# Minibinder mutations against ribosomal RNA large subunit methyltransferase H

The target was ribosomal RNA large subunit methyltransferase H from the Terrabacteria group.

Target sequence: MKIIAVGKIKKKYFLDGIDFYKKQISKLDIIEVRQSNIEKEGKDILAKISERDYVIALDIKGMKYDSESFSKKLEELKLNGNDIVFLIGGSLGLSDEVKNRANERLSFSDFTFPHELFRLILVEQIYRAESILLNKPYHK

Starting binder sequence: GEEEEENEELFMEALRFLIEQAEEKNFDEEKFEKALELLQKARKNGELRPKSAKDIAKEIVKAFQ

Folding the sequences together gives this model.
């Protein structure tokens, strides 16, 4: 799995939290794209995606999952042989070109969070989903 | 585990509850950022414990009502 995210994490406690959960995920790469303008960010994101990737864009208007349904979604994608790529936009959001490439859109909340927080939430949700699939005692 | 590991898990538990409460009360992004800073301050002060993490998140949200 890959996460492609725009911008740097400024708050140390976000970095610490991301690192804590990422270390416990069996295979997750986090790729950072430079914050610039929405069009250039979009092109930089797309350059890191292959045609065969199953692309999930984080979007407030996306599909909402609970932890069990998210875990099942990831399992189904993996069983079908998909390479999963998550996209997190910067403060400007994601370009239309990136949204059109996405196979699916995902929302964790109706809120507009600080974009840095979405990265922490996503990494923890991936860890939780992996824990459910492996029947580990983390979830609940 | 280490004390840092328990701290991160307690913070995430409290954060999930904070998000849920803030969403229920229709916080805007600015209010939520302030609430998040209060939660991080509570963590730094050693106030997040297995028995209190959710209660602290709930009290923070109530302070903005």
């Amino acid at each position: 799995m890959k996460i492609i995210a725009v911008g740097k994490i400024k708050k140390k406690y976000f970095l610490d939290g991301i690192d804590f959960y990422k270390k416990q995920i069996s295979k997750l790469d986090i790729i950072e794209v430079r914050q610039s303008n929405i069009e250039k960010e979009g092109k930089d994101i797309l350059a890191k995606i292959s045609e065969r990737d199953y692309v999930i864009a984080l979007d407030i208007k996306g599909m909402k999952y609970d932890s069990e349904s998210f875990s099942k979604k990831l399992e189904e994608l993996k069983l079908n042989g998909n390479d999963i790529v998550f996209l997190i936009g910067g403060s400007l959001g994601l370009s239309d070109e990136v949204k059109n490439r996405a196979n699916e859109r995902l929302s964790f909340s109706d809120f507009t969070f600080p974009h840095e927080l979405f990265r922490l939430i996503l990494v923890e949700q991936i860890y939780r989903a992996e824990s459910i699939l492996l029947n580990k005692p983390y979830h609940k | 585990g280490e004390e840092e590991e328990e701290n991160e898990e307690l913070f995430m538990e409290a954060l999930r509850f904070l998000i849920e409460q803030a969403e229920e009360k229709n916080f805007d992004e600015e209010k939520f950022e302030k609430a998040l800073e209060l939660l991080q301050k509570a963590r730094k002060n050693g106030e997040l414990r297995p028995k209190s993490a959710k209660d602290i998140a709930k009290e923070i949200v109530k302070a903005f009502q």

All structures and binding outcomes described here were computed, not measured.

## 1. E33→D and Q40→I

In the binder's second helix, E33 lay against target P114 and Q40 against target Y13. With E33→D and Q40→I, predicted binding was weaker, and the starting sequence remained the working design. I40 still met Y13, but D33 only grazed target K11 and P114, perhaps because aspartate is one methylene shorter.

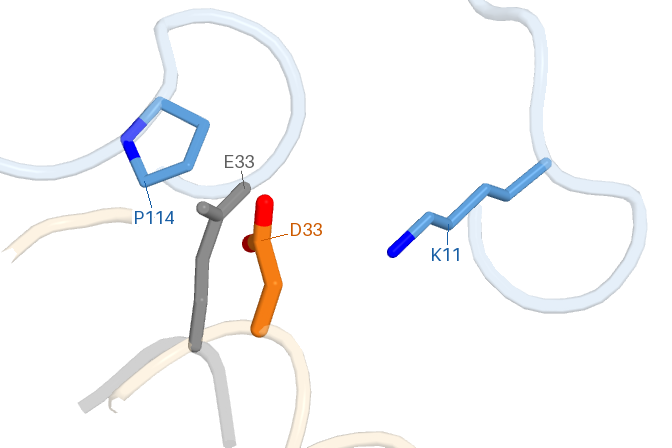
E33→D beside target K11 and P114, with the old side chain gray, the new one orange and target residues blue. Throughout, dashed lines are the polar contacts of just the one model drawn; some don't hold up in repeat predictions, and the text doesn't count them.

## 2. E5→R and L15→I

Both mutations fell in the first helix, where E5 rested on target F20 and L15 hardly reached target L117. Predicted affinity increased, and this candidate became the working design. R5 kept the F20 contact and hydrogen-bonded to target Q24, while I15 settled against L117. Elsewhere, binder E4, M12 and E29 gained contacts with target F20, I121 and P114, respectively, although binder E23 lost a backbone hydrogen bond to target D110. Closer packing may explain the gain, but neither mutation was tested alone.

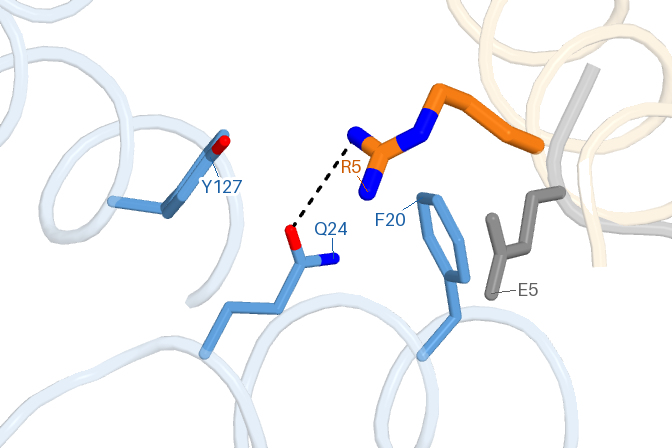
E5→R with target F20, Q24 and Y127.

## 3. M12→Y and E23→H

In the first helix, M12 nestled among target Y21, L120, I121 and E124, and E23 touched target F111 near the like-charged D110. The modelled interface deteriorated sharply, and both mutations were discarded. H23 contacted D110 and F111. Y12 hydrogen-bonded to the target G17 backbone and met F20 and Y21, but left L120, I121 and E124. A rigid ring may fit this largely nonpolar site less well than flexible methionine.

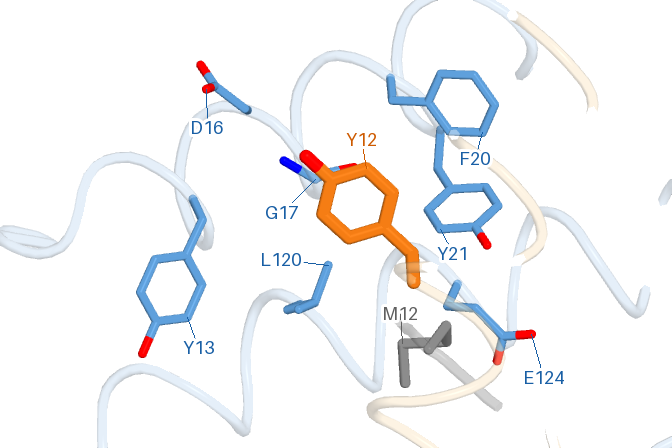
M12→Y with target G17, F20, Y21, L120 and E124.

## 4. E9→S and E29→M

First-helix E9 contacted target F20 and Y138, and second-helix E29 contacted target F113 and P114. Predicted binding was much weaker, so the working design stood. M29 retained both partners, whereas S9 only brushed target Y21 and Y138, and binder E33 lost a salt bridge to target K11. Serine was possibly too short to cover the aromatic surface.

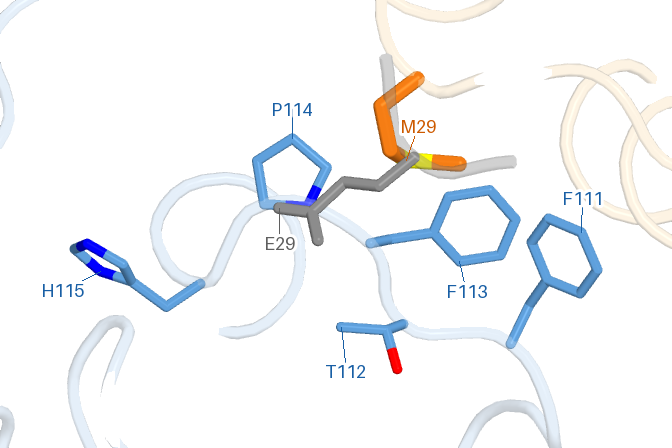
E29→M beside target F113 and P114.

## 5. F11→H and E33→F

Binder F11, in the first helix, leaned on target Y13, while E33 paired with target K11 and touched P114. A large decrease in predicted affinity ruled this candidate out. H11 found no stable partner, and F33 touched K11 and P114 but could not form a salt bridge. Losing both an aromatic contact and a charge pair probably contributed.

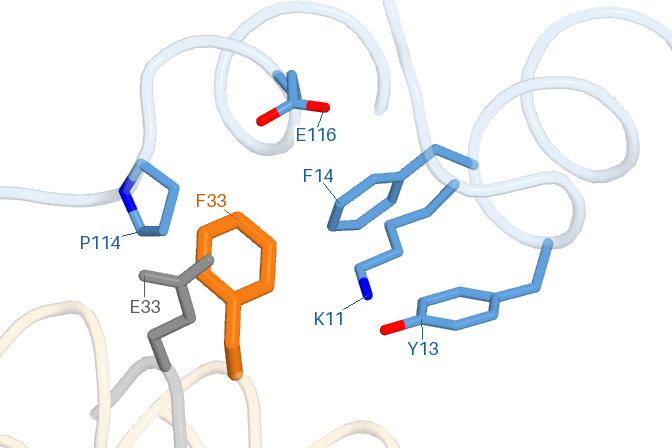
E33→F with target K11, Y13, F14 and P114.

## 6. E8→I and A22→G

Along the first helix, E8 lay on target F20 and A22 skimmed target F111. The modelled interface deteriorated severely, and the pair was dropped. The binder could not be placed reliably, so contacts offered no explanation. Glycine and β-branched isoleucine both favor helices less than the residues they replaced, which may have mattered.

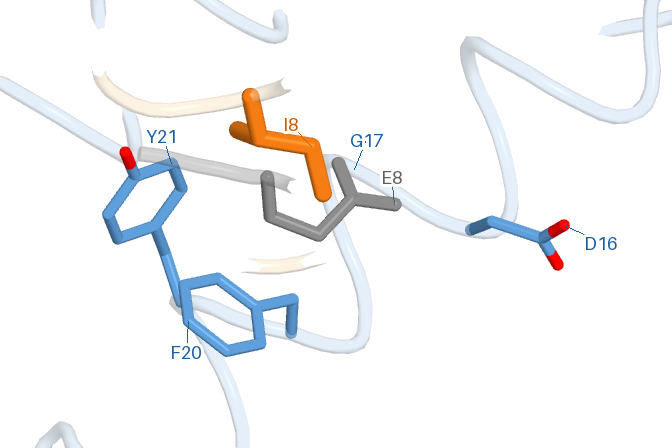
E8→I near target D16, G17, F20 and Y21.

## 7. E33→M and L36→K

E33 bridged to target K11 beside P114, and L36, one turn along, packed against target Y13 and F14. Predicted binding was far weaker, leaving the working design unchanged. No dependable binding geometry emerged. Removing an acid and adding a base near K11 could have been unfavorable, as could putting a charge against aromatic rings.

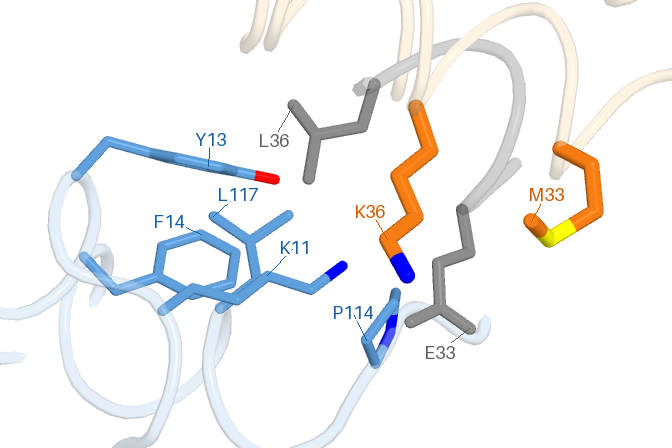
L36→K and E33→M, superposed on the earlier design's pose, with target K11, Y13, F14 and P114.

## 8. R5→K and F32→I

R5 touched target F20 and hydrogen-bonded to Q24, while second-helix F32 spanned target F111, F113, P114 and L117. Predicted affinity was essentially unchanged, and the mutations were not retained. K5 kept only F20, suggesting that the hydrogen bond was dispensable. I32 no longer reached L117, nor did binder I15, but binder I19 and L36 moved onto it, possibly compensating.

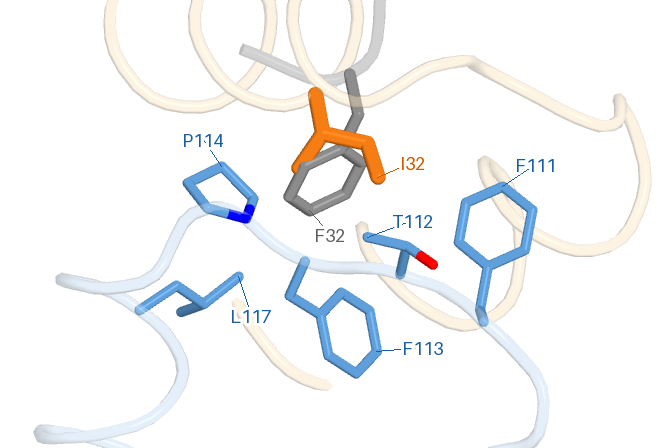
F32→I with target F111, F113, P114 and L117.

## 9. E9→D and L36→V

These mutations shortened E9, which lay on target F20 and Y138, and L36, which lay on target Y13 and F14. The candidate was set aside because predicted binding was much weaker. V36 kept both partners, but D9 traded its packing for a hydrogen bond to target Y21. Binder E33 also lost its bridge to target K11, and binder E37 its hydrogen bond to Y13. The shorter side chains may have seated the helices less well.

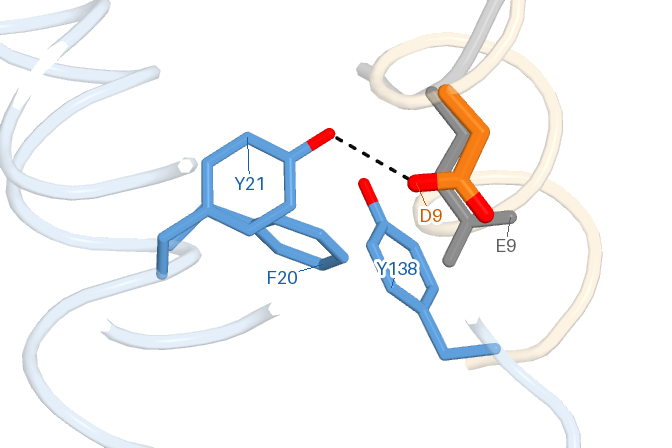
E9→D with target F20, Y21 and Y138.

## 10. F11→K and E33→R

Basic residues replaced F11, which contacted target Y13, and E33, which contacted target K11 and P114. Predicted affinity decreased steeply, and neither was kept. The binder adopted a different pose, with its new lysine lacking a steady partner and R33 against target Y138, near the like-charged K140. Charge reversal opposite target K11 plausibly disfavored the original arrangement.

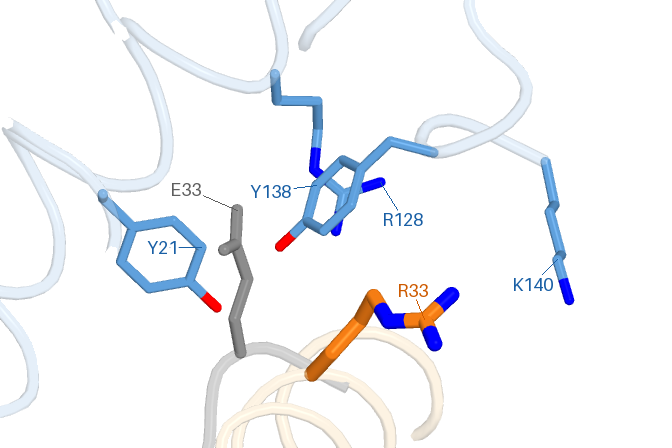
E33→R with target Y138 and K140, the old binder superposed on the new pose.

## 11. E4→R and R16→Y

In the first helix, E4 touched target F20, and R16 formed a salt bridge with target E124 close to the positive R128. The modelled interface improved, making this the working design. R4 kept F20 and added a salt bridge to target D19 and a hydrogen bond to the D16 backbone, despite nearby K23. Y16 packed on E124 and hydrogen-bonded to both E124 and target Q125. The added polar contacts and relief of repulsion from R128 may each have helped.

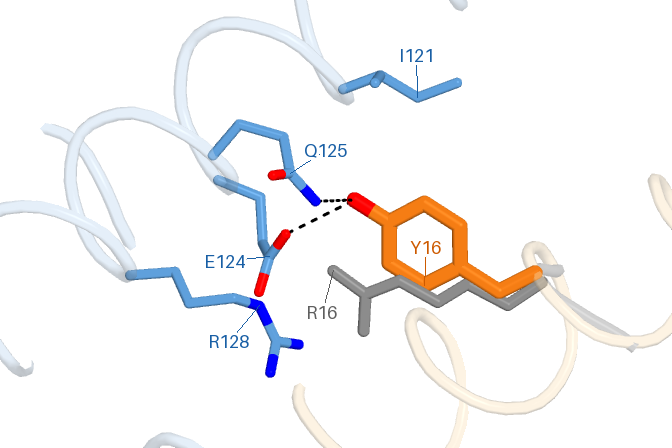
R16→Y with target I121, E124, Q125 and R128.

## 12. E9→H and E23→K

E9 now rested on target Y138 alone, and E23 still touched target F111 near D110. Predicted binding held about level, and the working design was kept. H9 contacted target F20, Y21 and Y138 and hydrogen-bonded to Y21, while K23 on the binder paired with D110. Loss of the bridge between binder R4 and target D19 may have offset these additions.

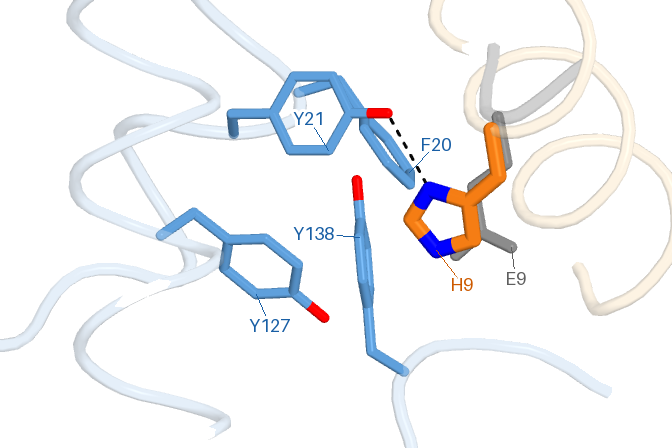
E9→H with target F20, Y21 and Y138.

## 13. E23→K and R43→I

E23, beside target D110 and F111, again became lysine, this time with a mutation of second-helix R43, which scarcely touched target Y13. Predicted affinity decreased, and the candidate was abandoned. The lysine met F111 without bridging to D110, and I43 made no lasting contact. These small differences did not clearly explain the decline.

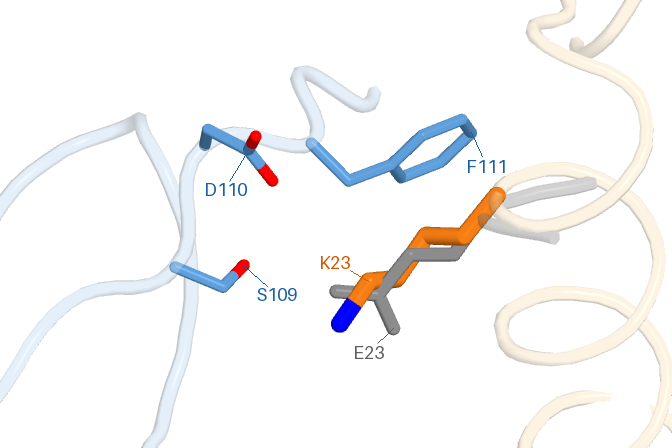
E23→K with target S109, D110 and F111.

## 14. E9→S and E29→L

Before mutation, E9 touched target Y138, and E29 touched target F113 and P114. The modelled interface deteriorated, so neither change was carried forward. L29 preserved both contacts, S9 barely reached target Y21 and Y138, and binder R4 lost its bridge to target D19. Serine's short reach was again a plausible cause, though both serine candidates also removed the acid at position 29.

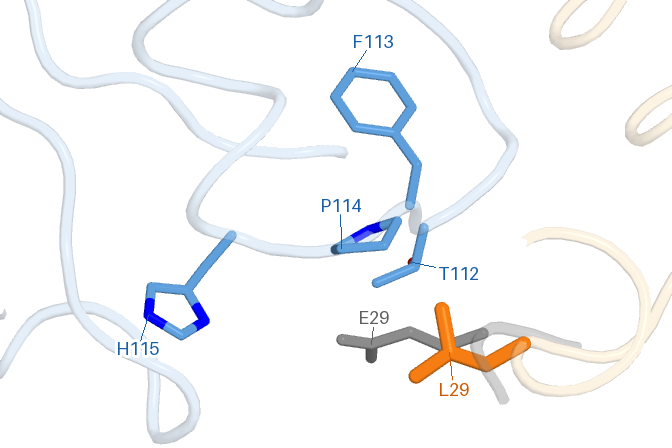
E29→L beside target F113 and P114.

## 15. E37→F and R43→Y

In the second helix, E37 formed a salt bridge with target K11 and both packed against and hydrogen-bonded to target Y13, which R43 merely grazed. Predicted binding was far weaker, and the working design stayed. Neither new ring engaged the target steadily, and the bridge from binder R4 to target D19 disappeared. Loss of the glutamate's interactions was a likely contributor.

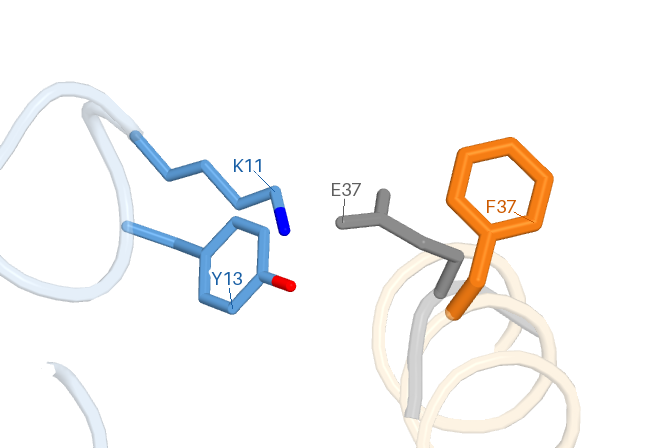
E37→F with target K11 and Y13.

## 16. I15→H and E37→D

I15 packed against target L117, and E37 engaged target K11 and Y13. Predicted affinity decreased greatly, and both mutations were rejected. The binder's placement was too uncertain to assign contacts. Polar histidine may have suited the leucine surface poorly, and aspartate may have lacked glutamate's reach.

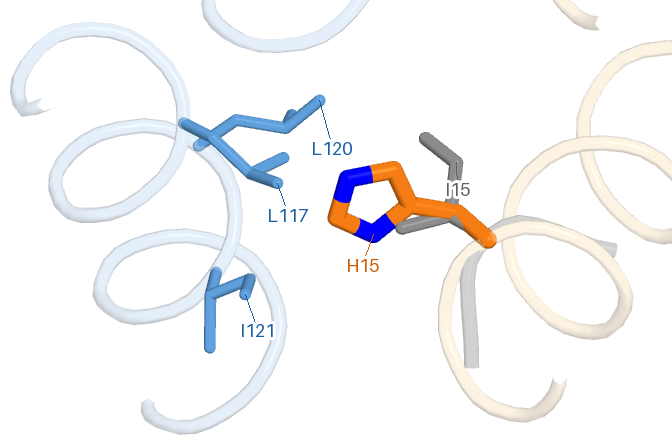
I15→H, superposed on the earlier design's pose, with target L117, L120 and I121.

## Final design

Candidate 11 was the best overall, carrying E4→R, E5→R, L15→I and R16→Y. Its predicted binding was much stronger than that of the starting design, and its interface was modelled with confidence.

Final binder sequence: GEERRENEELFMEAIYFLIEQAEEKNFDEEKFEKALELLQKARKNGELRPKSAKDIAKEIVKAFQ

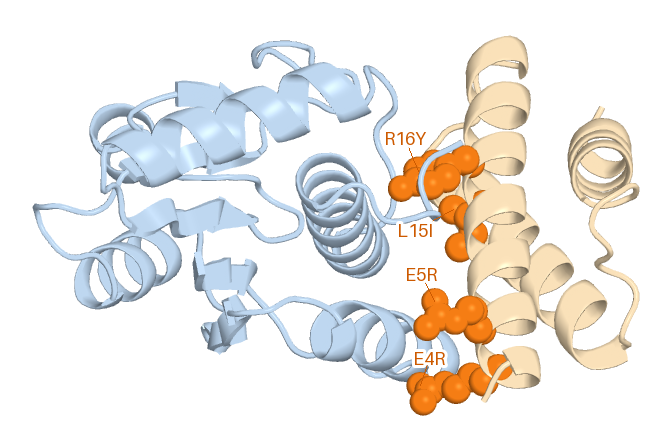
The final complex, with the target pale blue, the binder pale orange and side chains differing from the start as orange spheres.

## What the predictions favor

Because mutations came in pairs, preferences at single positions are inferences. The predictions favored a nonpolar center: binder F11 on target Y13, flexible M12 among Y21, L120 and I121, I15 on L117, and L36 on F14. Binder I19, A22, F27 and F32 covered the target's F111–P114 loop, and isoleucine appeared tolerable at position 32.

Around this center, the predictions favored long basic side chains at binder positions 4 and 5, near target D19, F20 and Q24, and a neutral hydrogen-bonding ring at 16, facing E124 and Q125. Glutamates at 33 and 37 suited target K11, and every candidate replacing either had weaker predicted binding. Position 9 appeared to need the reach of glutamate or histidine to meet target Y138.

The predictions argued against shortening these peripheral side chains, placing positive charge opposite target K11, introducing polar residues at binder positions 11, 15 or 36, and putting a bulky ring at 12. Additional hydrogen bonds or salt bridges did not by themselves ensure higher predicted affinity.